User: How does a nanobody cover exposed aromatic rings while satisfying the charged side chains around them? That is the problem at this largely helical site on a DUF503 domain-containing protein from an Omnitrophica bacterium.

Target: MFIGYLKVDIYIPYCHSLKEKRQIIARIKERLRNKFNVSVAEKPSDKWQRSELSFVCVNYTKSCLDEIMLKIEEYIRFHNDLHILDTQKEIL

Starting nanobody: QVQLVETGGGLVQAGGSLRLSCAASGSVSSINKMGWFRQAPGKEREFVATIEWRSGSTYYADSVKGRFTISRDNGKNMVYLQMHSLKPEDTAIYYCAALSEDPDDPGYFEIYWGQGTQVTVSS

Expert: Rings favor nonpolar neighbors, while charges need partners or water. The starting binder's CDR3 loop covers target Y75 and F78, and its framework E44 and R45 pair with target K89 and E74. Numbering is sequential along each chain, rather than an antibody scheme. All structures and outcomes here are computed predictions, untested by experiment.

User: The first trial makes binder mutations Y59P and G107L. In CDR2, Y59 rests against target N80 and H83; in CDR3, G107 grazes target R31, N34 and K35.

Expert: Predicted binding is about the same, so neither is kept. L107 meets target E30 and N34, while P59 loses target H83. Gains and losses may cancel.

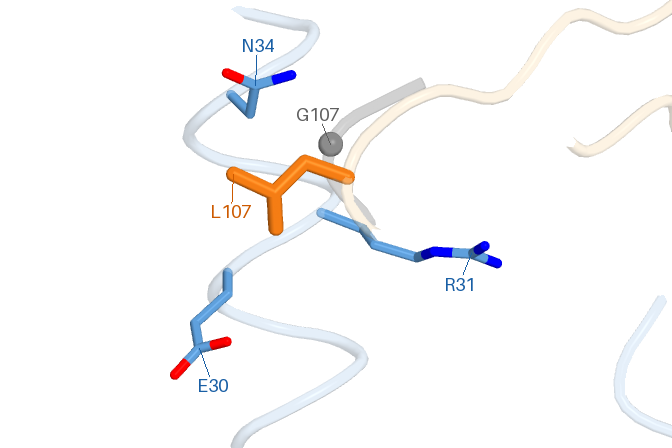
G107L near target E30, R31 and N34, with the old side chain gray, the new one orange and target residues blue. In every panel, a dashed line is a polar contact in that particular model; the text counts only contacts that most of the models share.

User: What about G107N alone, replacing that lightly touching glycine?

Expert: It is predicted to bind better and becomes the best design so far. N107 lies against target N34, and binder S57 gains a hydrogen bond to target N80. A small amide plausibly suits this polar patch.

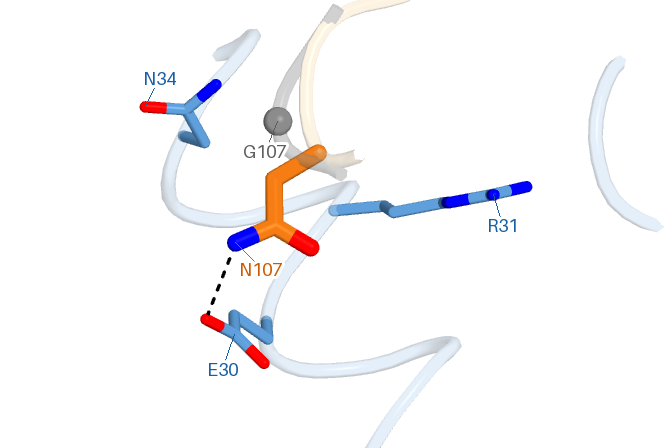
G107N beside target E30, R31 and N34.

User: Next come L99P and P103D in CDR3. L99 touches target Y75 and F78; P103 has no lasting target contact.

Expert: The pair is predicted to bind far better, and both carry forward. P99 keeps target F78, and D103 has no steady partner. The binder repositions, with its K33 hydrogen-bonding to the backbone of target R77, H79 and L82. Moving a proline may reshape the loop, though this trial cannot apportion credit.

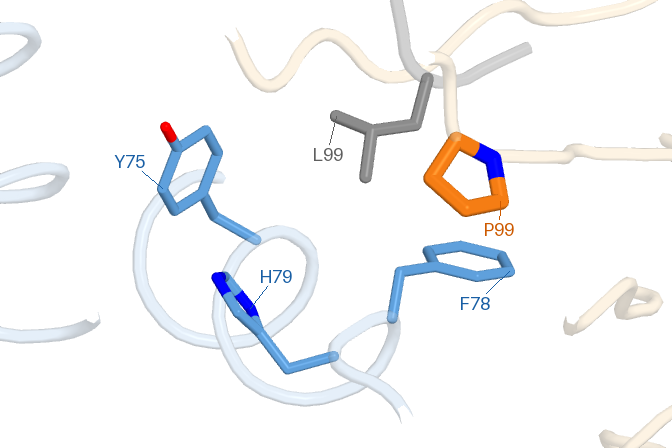
L99P with target Y75, F78 and H79.

User: And R54A with F109I? CDR2's R54 forms a salt bridge with target D81. CDR3's F109 now nestles among target R31, Y75, F78 and H79, its backbone hydrogen-bonded to Y75.

Expert: Predicted binding is far worse. A54 loses the bridge, and I109 retains only contact with target Y75. Either loss could contribute.

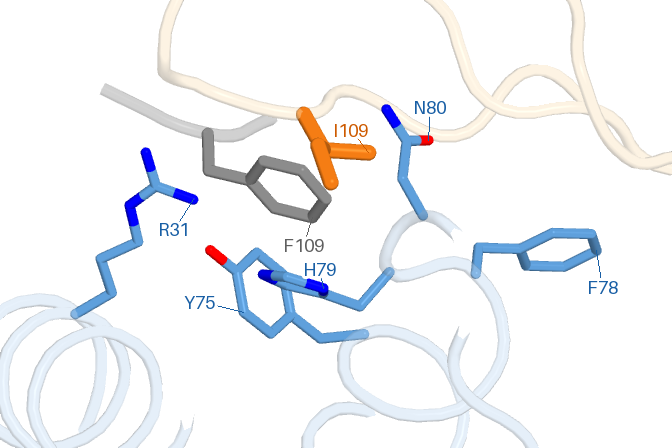
F109I amid target R31, Y75, F78, H79 and N80.

User: Suppose F109M replaces that ring, alongside A97I, where CDR3's alanine touches target F78?

Expert: This variant is predicted to bind far worse. I97 still meets target F78, while M109 keeps target Y75 and H79 but loses R31 and F78. Methionine may fill the space poorly, or isoleucine may crowd it.

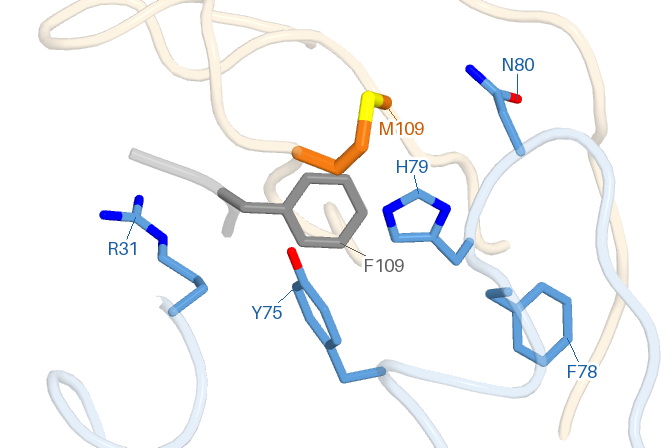
F109M amid target R31, Y75, F78, H79 and N80.

User: D103P restores the original proline, replacing an aspartate with no steady target contact. What happens?

Expert: The binder is predicted to bind far worse. P103 has no partner either, but binder F37 loses target R77 and binder E44 loses target K89. So D103 matters in this design, perhaps by shaping the loop.

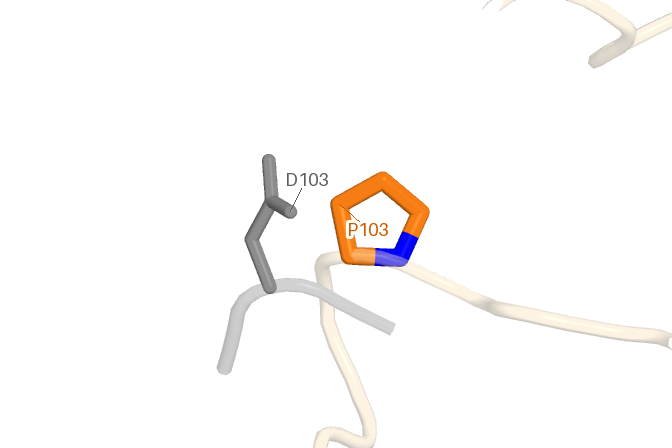
D103P, with the old binder laid onto the new pose and no target residue close enough to draw.

User: How does R54K alter things, given the arginine's bridge to target D81?

Expert: Predicted binding is essentially unchanged, and R54 stays. K54 makes no steady contact, which suggests the bridge is dispensable.

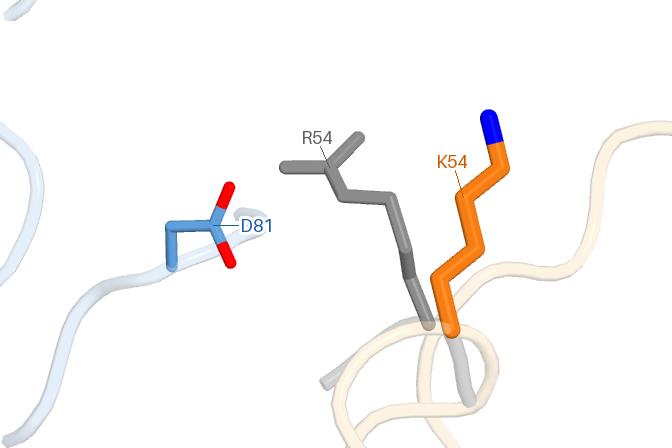
R54K near target D81.

User: Now R54K joins E52I and Y59K in CDR2. Besides R54's bridge, E52 hydrogen-bonds to target D81's backbone, close to its like charge, and Y59 touches target H83.

Expert: Together they are predicted to bind far worse. I52 only brushes target N80 and H83, K54 is unpaired, and K59 still meets H83. Since R54K alone is neutral, suspicion falls on the lost hydrogen bond or the new lysine at 59.

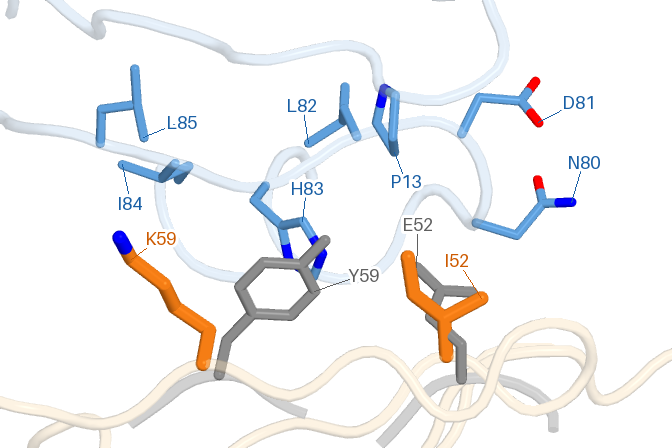
E52I and Y59K near target N80, D81, L82 and H83.

User: What of G35M, T50L and Y59L? CDR1's G35 skims target F78, CDR2's T50 skims target R77 and F78, and Y59 contacts target H83.

Expert: The prediction is far worse binding, with no reliable placement from which to read contacts. Extra bulk beside target F78 is one possible cause.

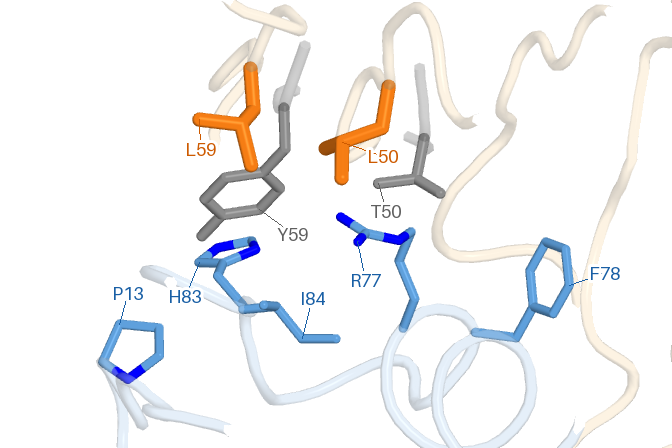
Y59L and T50L near target R77, F78 and H83.

User: Consider S57A with P99A. CDR2's S57 grazes target Y14, and P99 sits against target F78.

Expert: That design is predicted to bind worse. Both alanines keep those contacts, but binder E101 and P106 lose their bonds to target R31. Removing the proline may loosen CDR3.

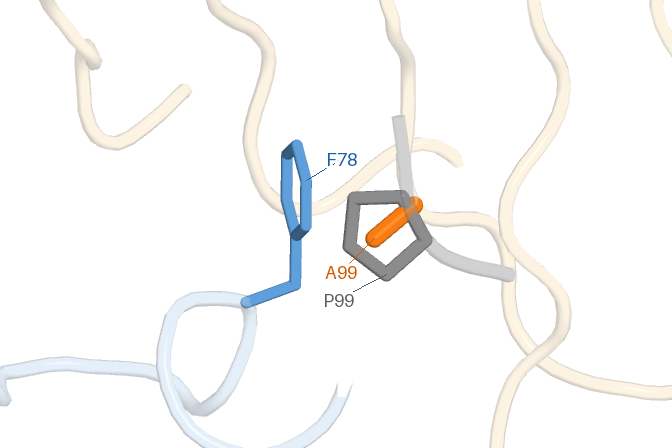
P99A beside target F78.

User: In CDR1, K33 touches target F78 and bonds to the backbone of target R77, H79 and L82. What does K33R do?

Expert: It is predicted to bind far worse. R33 keeps the same partners, so the contacts do not explain this. Lysine's compact tip may fit the backbone carbonyls better.

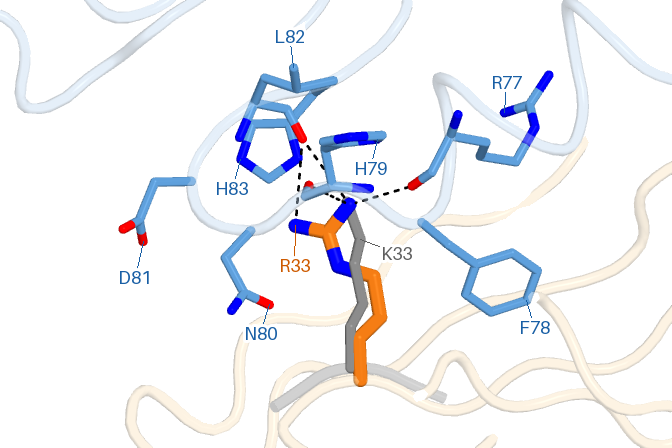
K33R with target R77, F78, H79 and L82.

User: Then E101Y and Y108L in CDR3? E101 forms a salt bridge with target R31, which Y108 just brushes.

Expert: Worse binding is predicted. Y101 reaches target N80 and the backbone of F78, and L108 lies against target R31. However, the salt bridge disappears and binder F109 loses target R31 and its hydrogen bond to Y75, which may outweigh the gains.

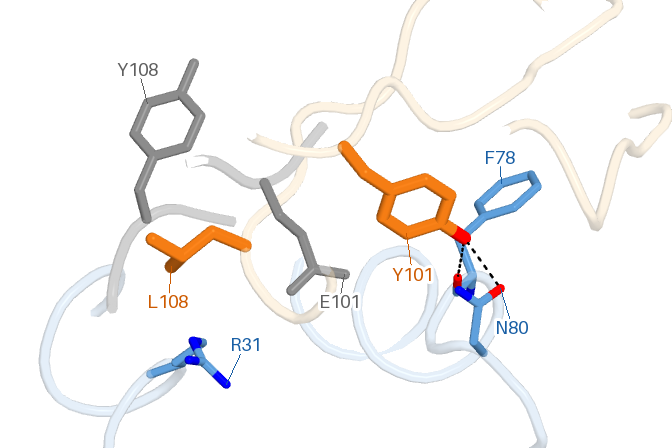
E101Y and Y108L with target R31, F78 and N80.

User: Another trial pairs F109L with I111R. F109 sits among target R31, Y75, F78 and H79, and CDR3's I111 contacts target Y75 and F78.

Expert: These are predicted to bind far worse. The binder moves, L109 merely grazes target R31, and R111 keeps only target F78. Shrinking one nonpolar side chain and charging another probably disrupts coverage of the rings.

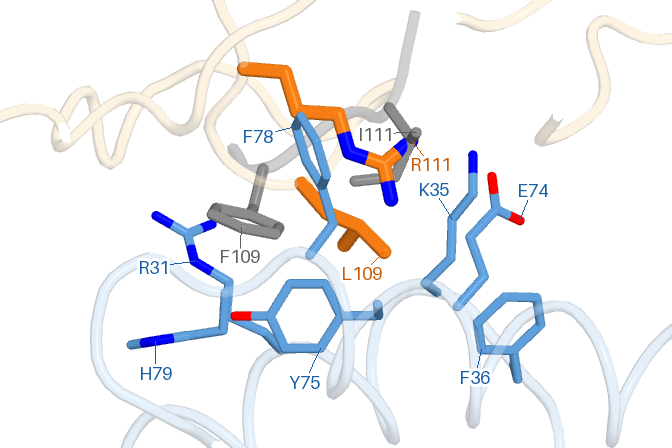
F109L and I111R near target R31, Y75, F78 and H79.

User: How about Y59D, P106V and N107G? Y59 touches target H83, P106's backbone bonds to target R31, and N107 now hydrogen-bonds to target E30.

Expert: The trio is predicted to bind better, making it the best design so far. D59 and binder S57 hydrogen-bond to target H83, V106's backbone bonds to target N34, and G107 skims target R27, R31 and N34. Binder D102 gains a salt bridge to target R27, while E101 loses target R31. The new polar pairings may help, but no mutation is isolated.

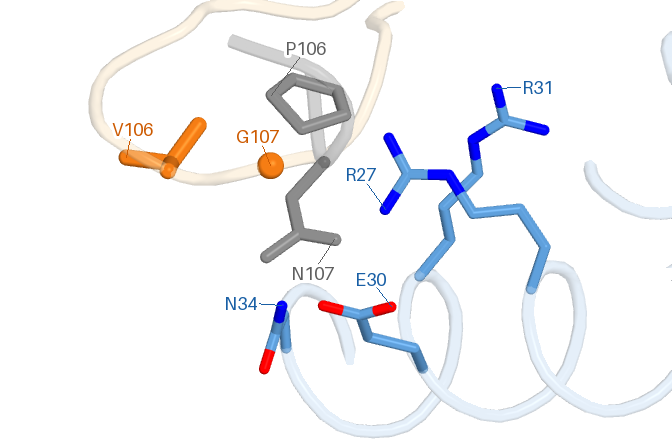
N107G and P106V near target R27, E30, R31 and N34.

User: From there, what about S57E and F109L? S57 bonds to target H83, and F109 still contacts target R31, Y75, F78 and H79.

Expert: Binding is predicted to be far worse. E57 bonds to target Y14 and H83, but L109 keeps only target Y75 and F78. Binder D102 also loses target R27, so the loop may be less well seated.

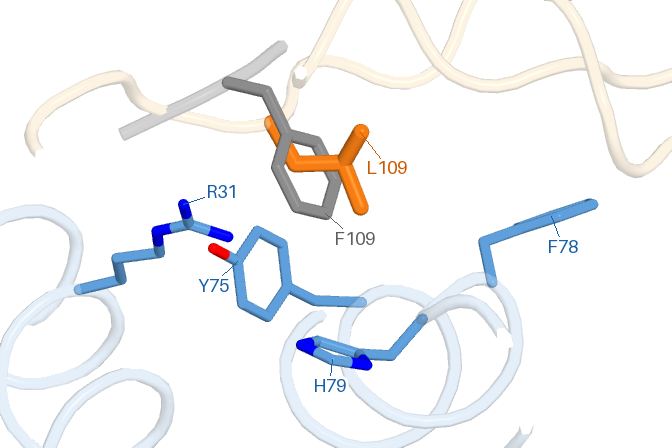
F109L amid target R31, Y75, F78 and H79.

User: Take G35E, D102E and F109W. G35 grazes target F78, CDR3's D102 bridges target R27 and R31, and F109 occupies that same cluster.

Expert: This combination is predicted to bind far worse, and its position on the target is uncertain. All three side chains grow, so crowding is plausible, as is a cost for placing charge beside target F78.

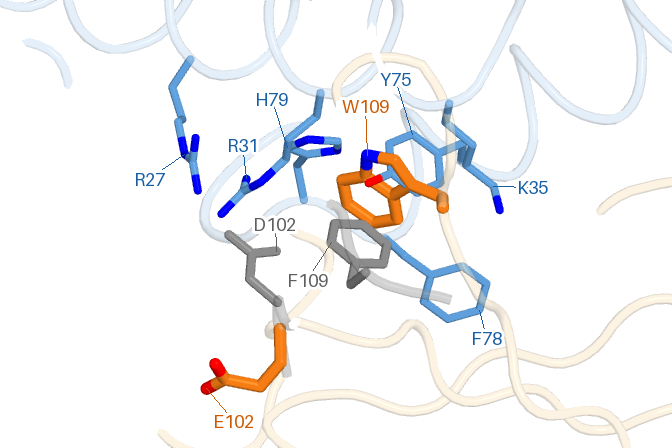
F109W and D102E, laid onto the earlier design's pose, near target R27, R31, Y75 and F78.

User: And F109I by itself, replacing the ring among target R31, Y75, F78 and H79?

Expert: On its own it is predicted to bind worse. I109 only brushes target K35, and binder D102 loses its bridges to target R27 and R31. The phenyl ring appears to anchor the surrounding loop.

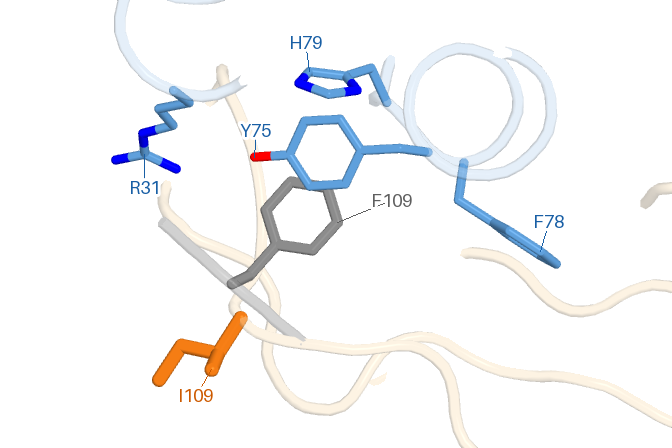
F109I with target R31, Y75, F78 and H79.

User: CDR1's M34 makes only glancing contact with target F78. What follows from M34V?

Expert: Predicted binding hardly changes, and M34 stays. V34 is equally peripheral to target F78, so this side chain probably contributes little to the interface.

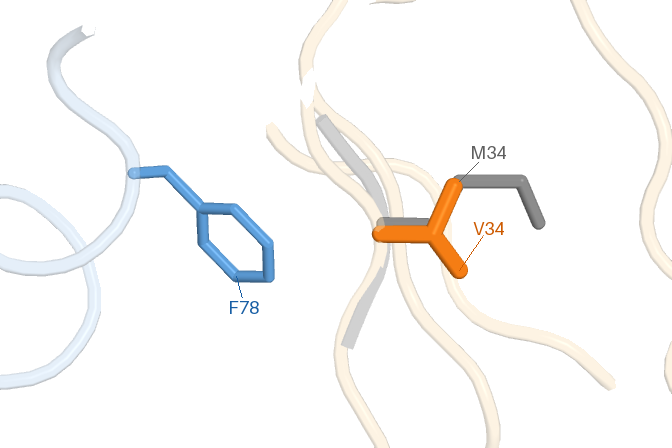
M34V near target F78.

User: What does G107Y do, where glycine skims target R27, R31 and N34?

Expert: It is predicted to bind far worse. Y107 reaches target R27, I28 and H79 and makes a backbone hydrogen bond to Y75, but binder D102 loses its salt bridges. The large ring seems to gain contacts by rearranging the loop.

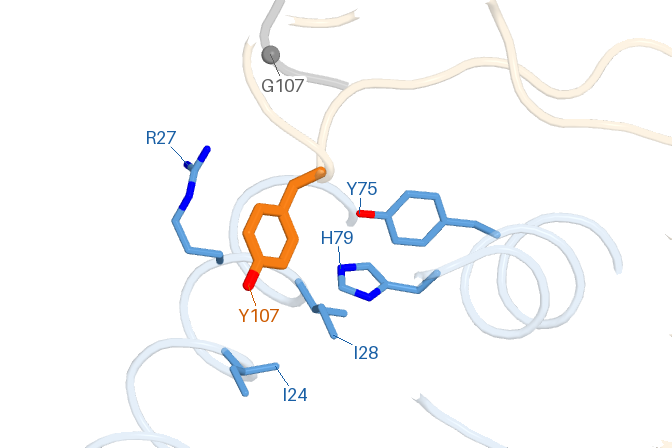
G107Y, with the old binder laid onto the new pose, near target R27, I28, Y75 and H79.

User: Which design is best overall?

Expert: The one carrying Y59D, L99P, P103D and P106V, with glycine restored at 107. It is predicted to bind far better than the start, with a confidently modelled interface.

Final nanobody: QVQLVETGGGLVQAGGSLRLSCAASGSVSSINKMGWFRQAPGKEREFVATIEWRSGSTDYADSVKGRFTISRDNGKNMVYLQMHSLKPEDTAIYYCAAPSEDDDDVGYFEIYWGQGTQVTVSS

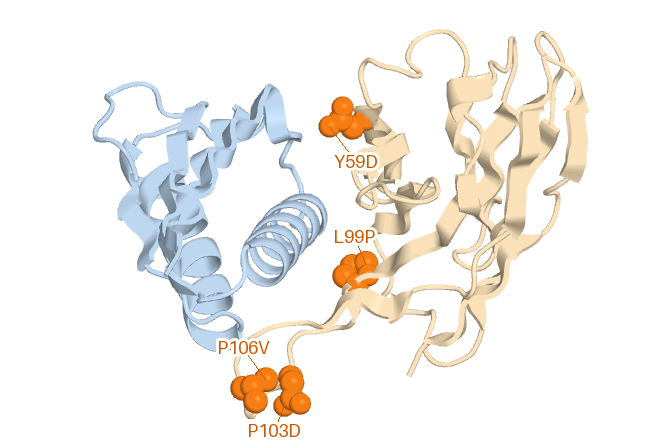
The final complex, with the target pale blue, the binder pale orange and side chains that differ from the start as orange spheres.

User: So what does this target want from a binder?

Expert: The predictions favor nonpolar cover for target Y75 and F78, supplied by binder F37, A97, P99, I111 and the phenylalanine at 109. They favor lysine at binder 33 to meet the target backbone, and aspartate over proline at 103, despite its lack of contacts.

Around that core, the favored design has polar partners: binder D102 for target R27 and R31, binder E110 for target K35, binder S57 and D59 for target H83, and binder E44 and R45 for target K89 and E74. These are not tested individually.

The predictions argue against arginine at binder 33, tyrosine at 107 and replacing F109. Enlarging G35 also looks risky, though it is only tried alongside other mutations. Above all, avoid adding contacts that unseat CDR3.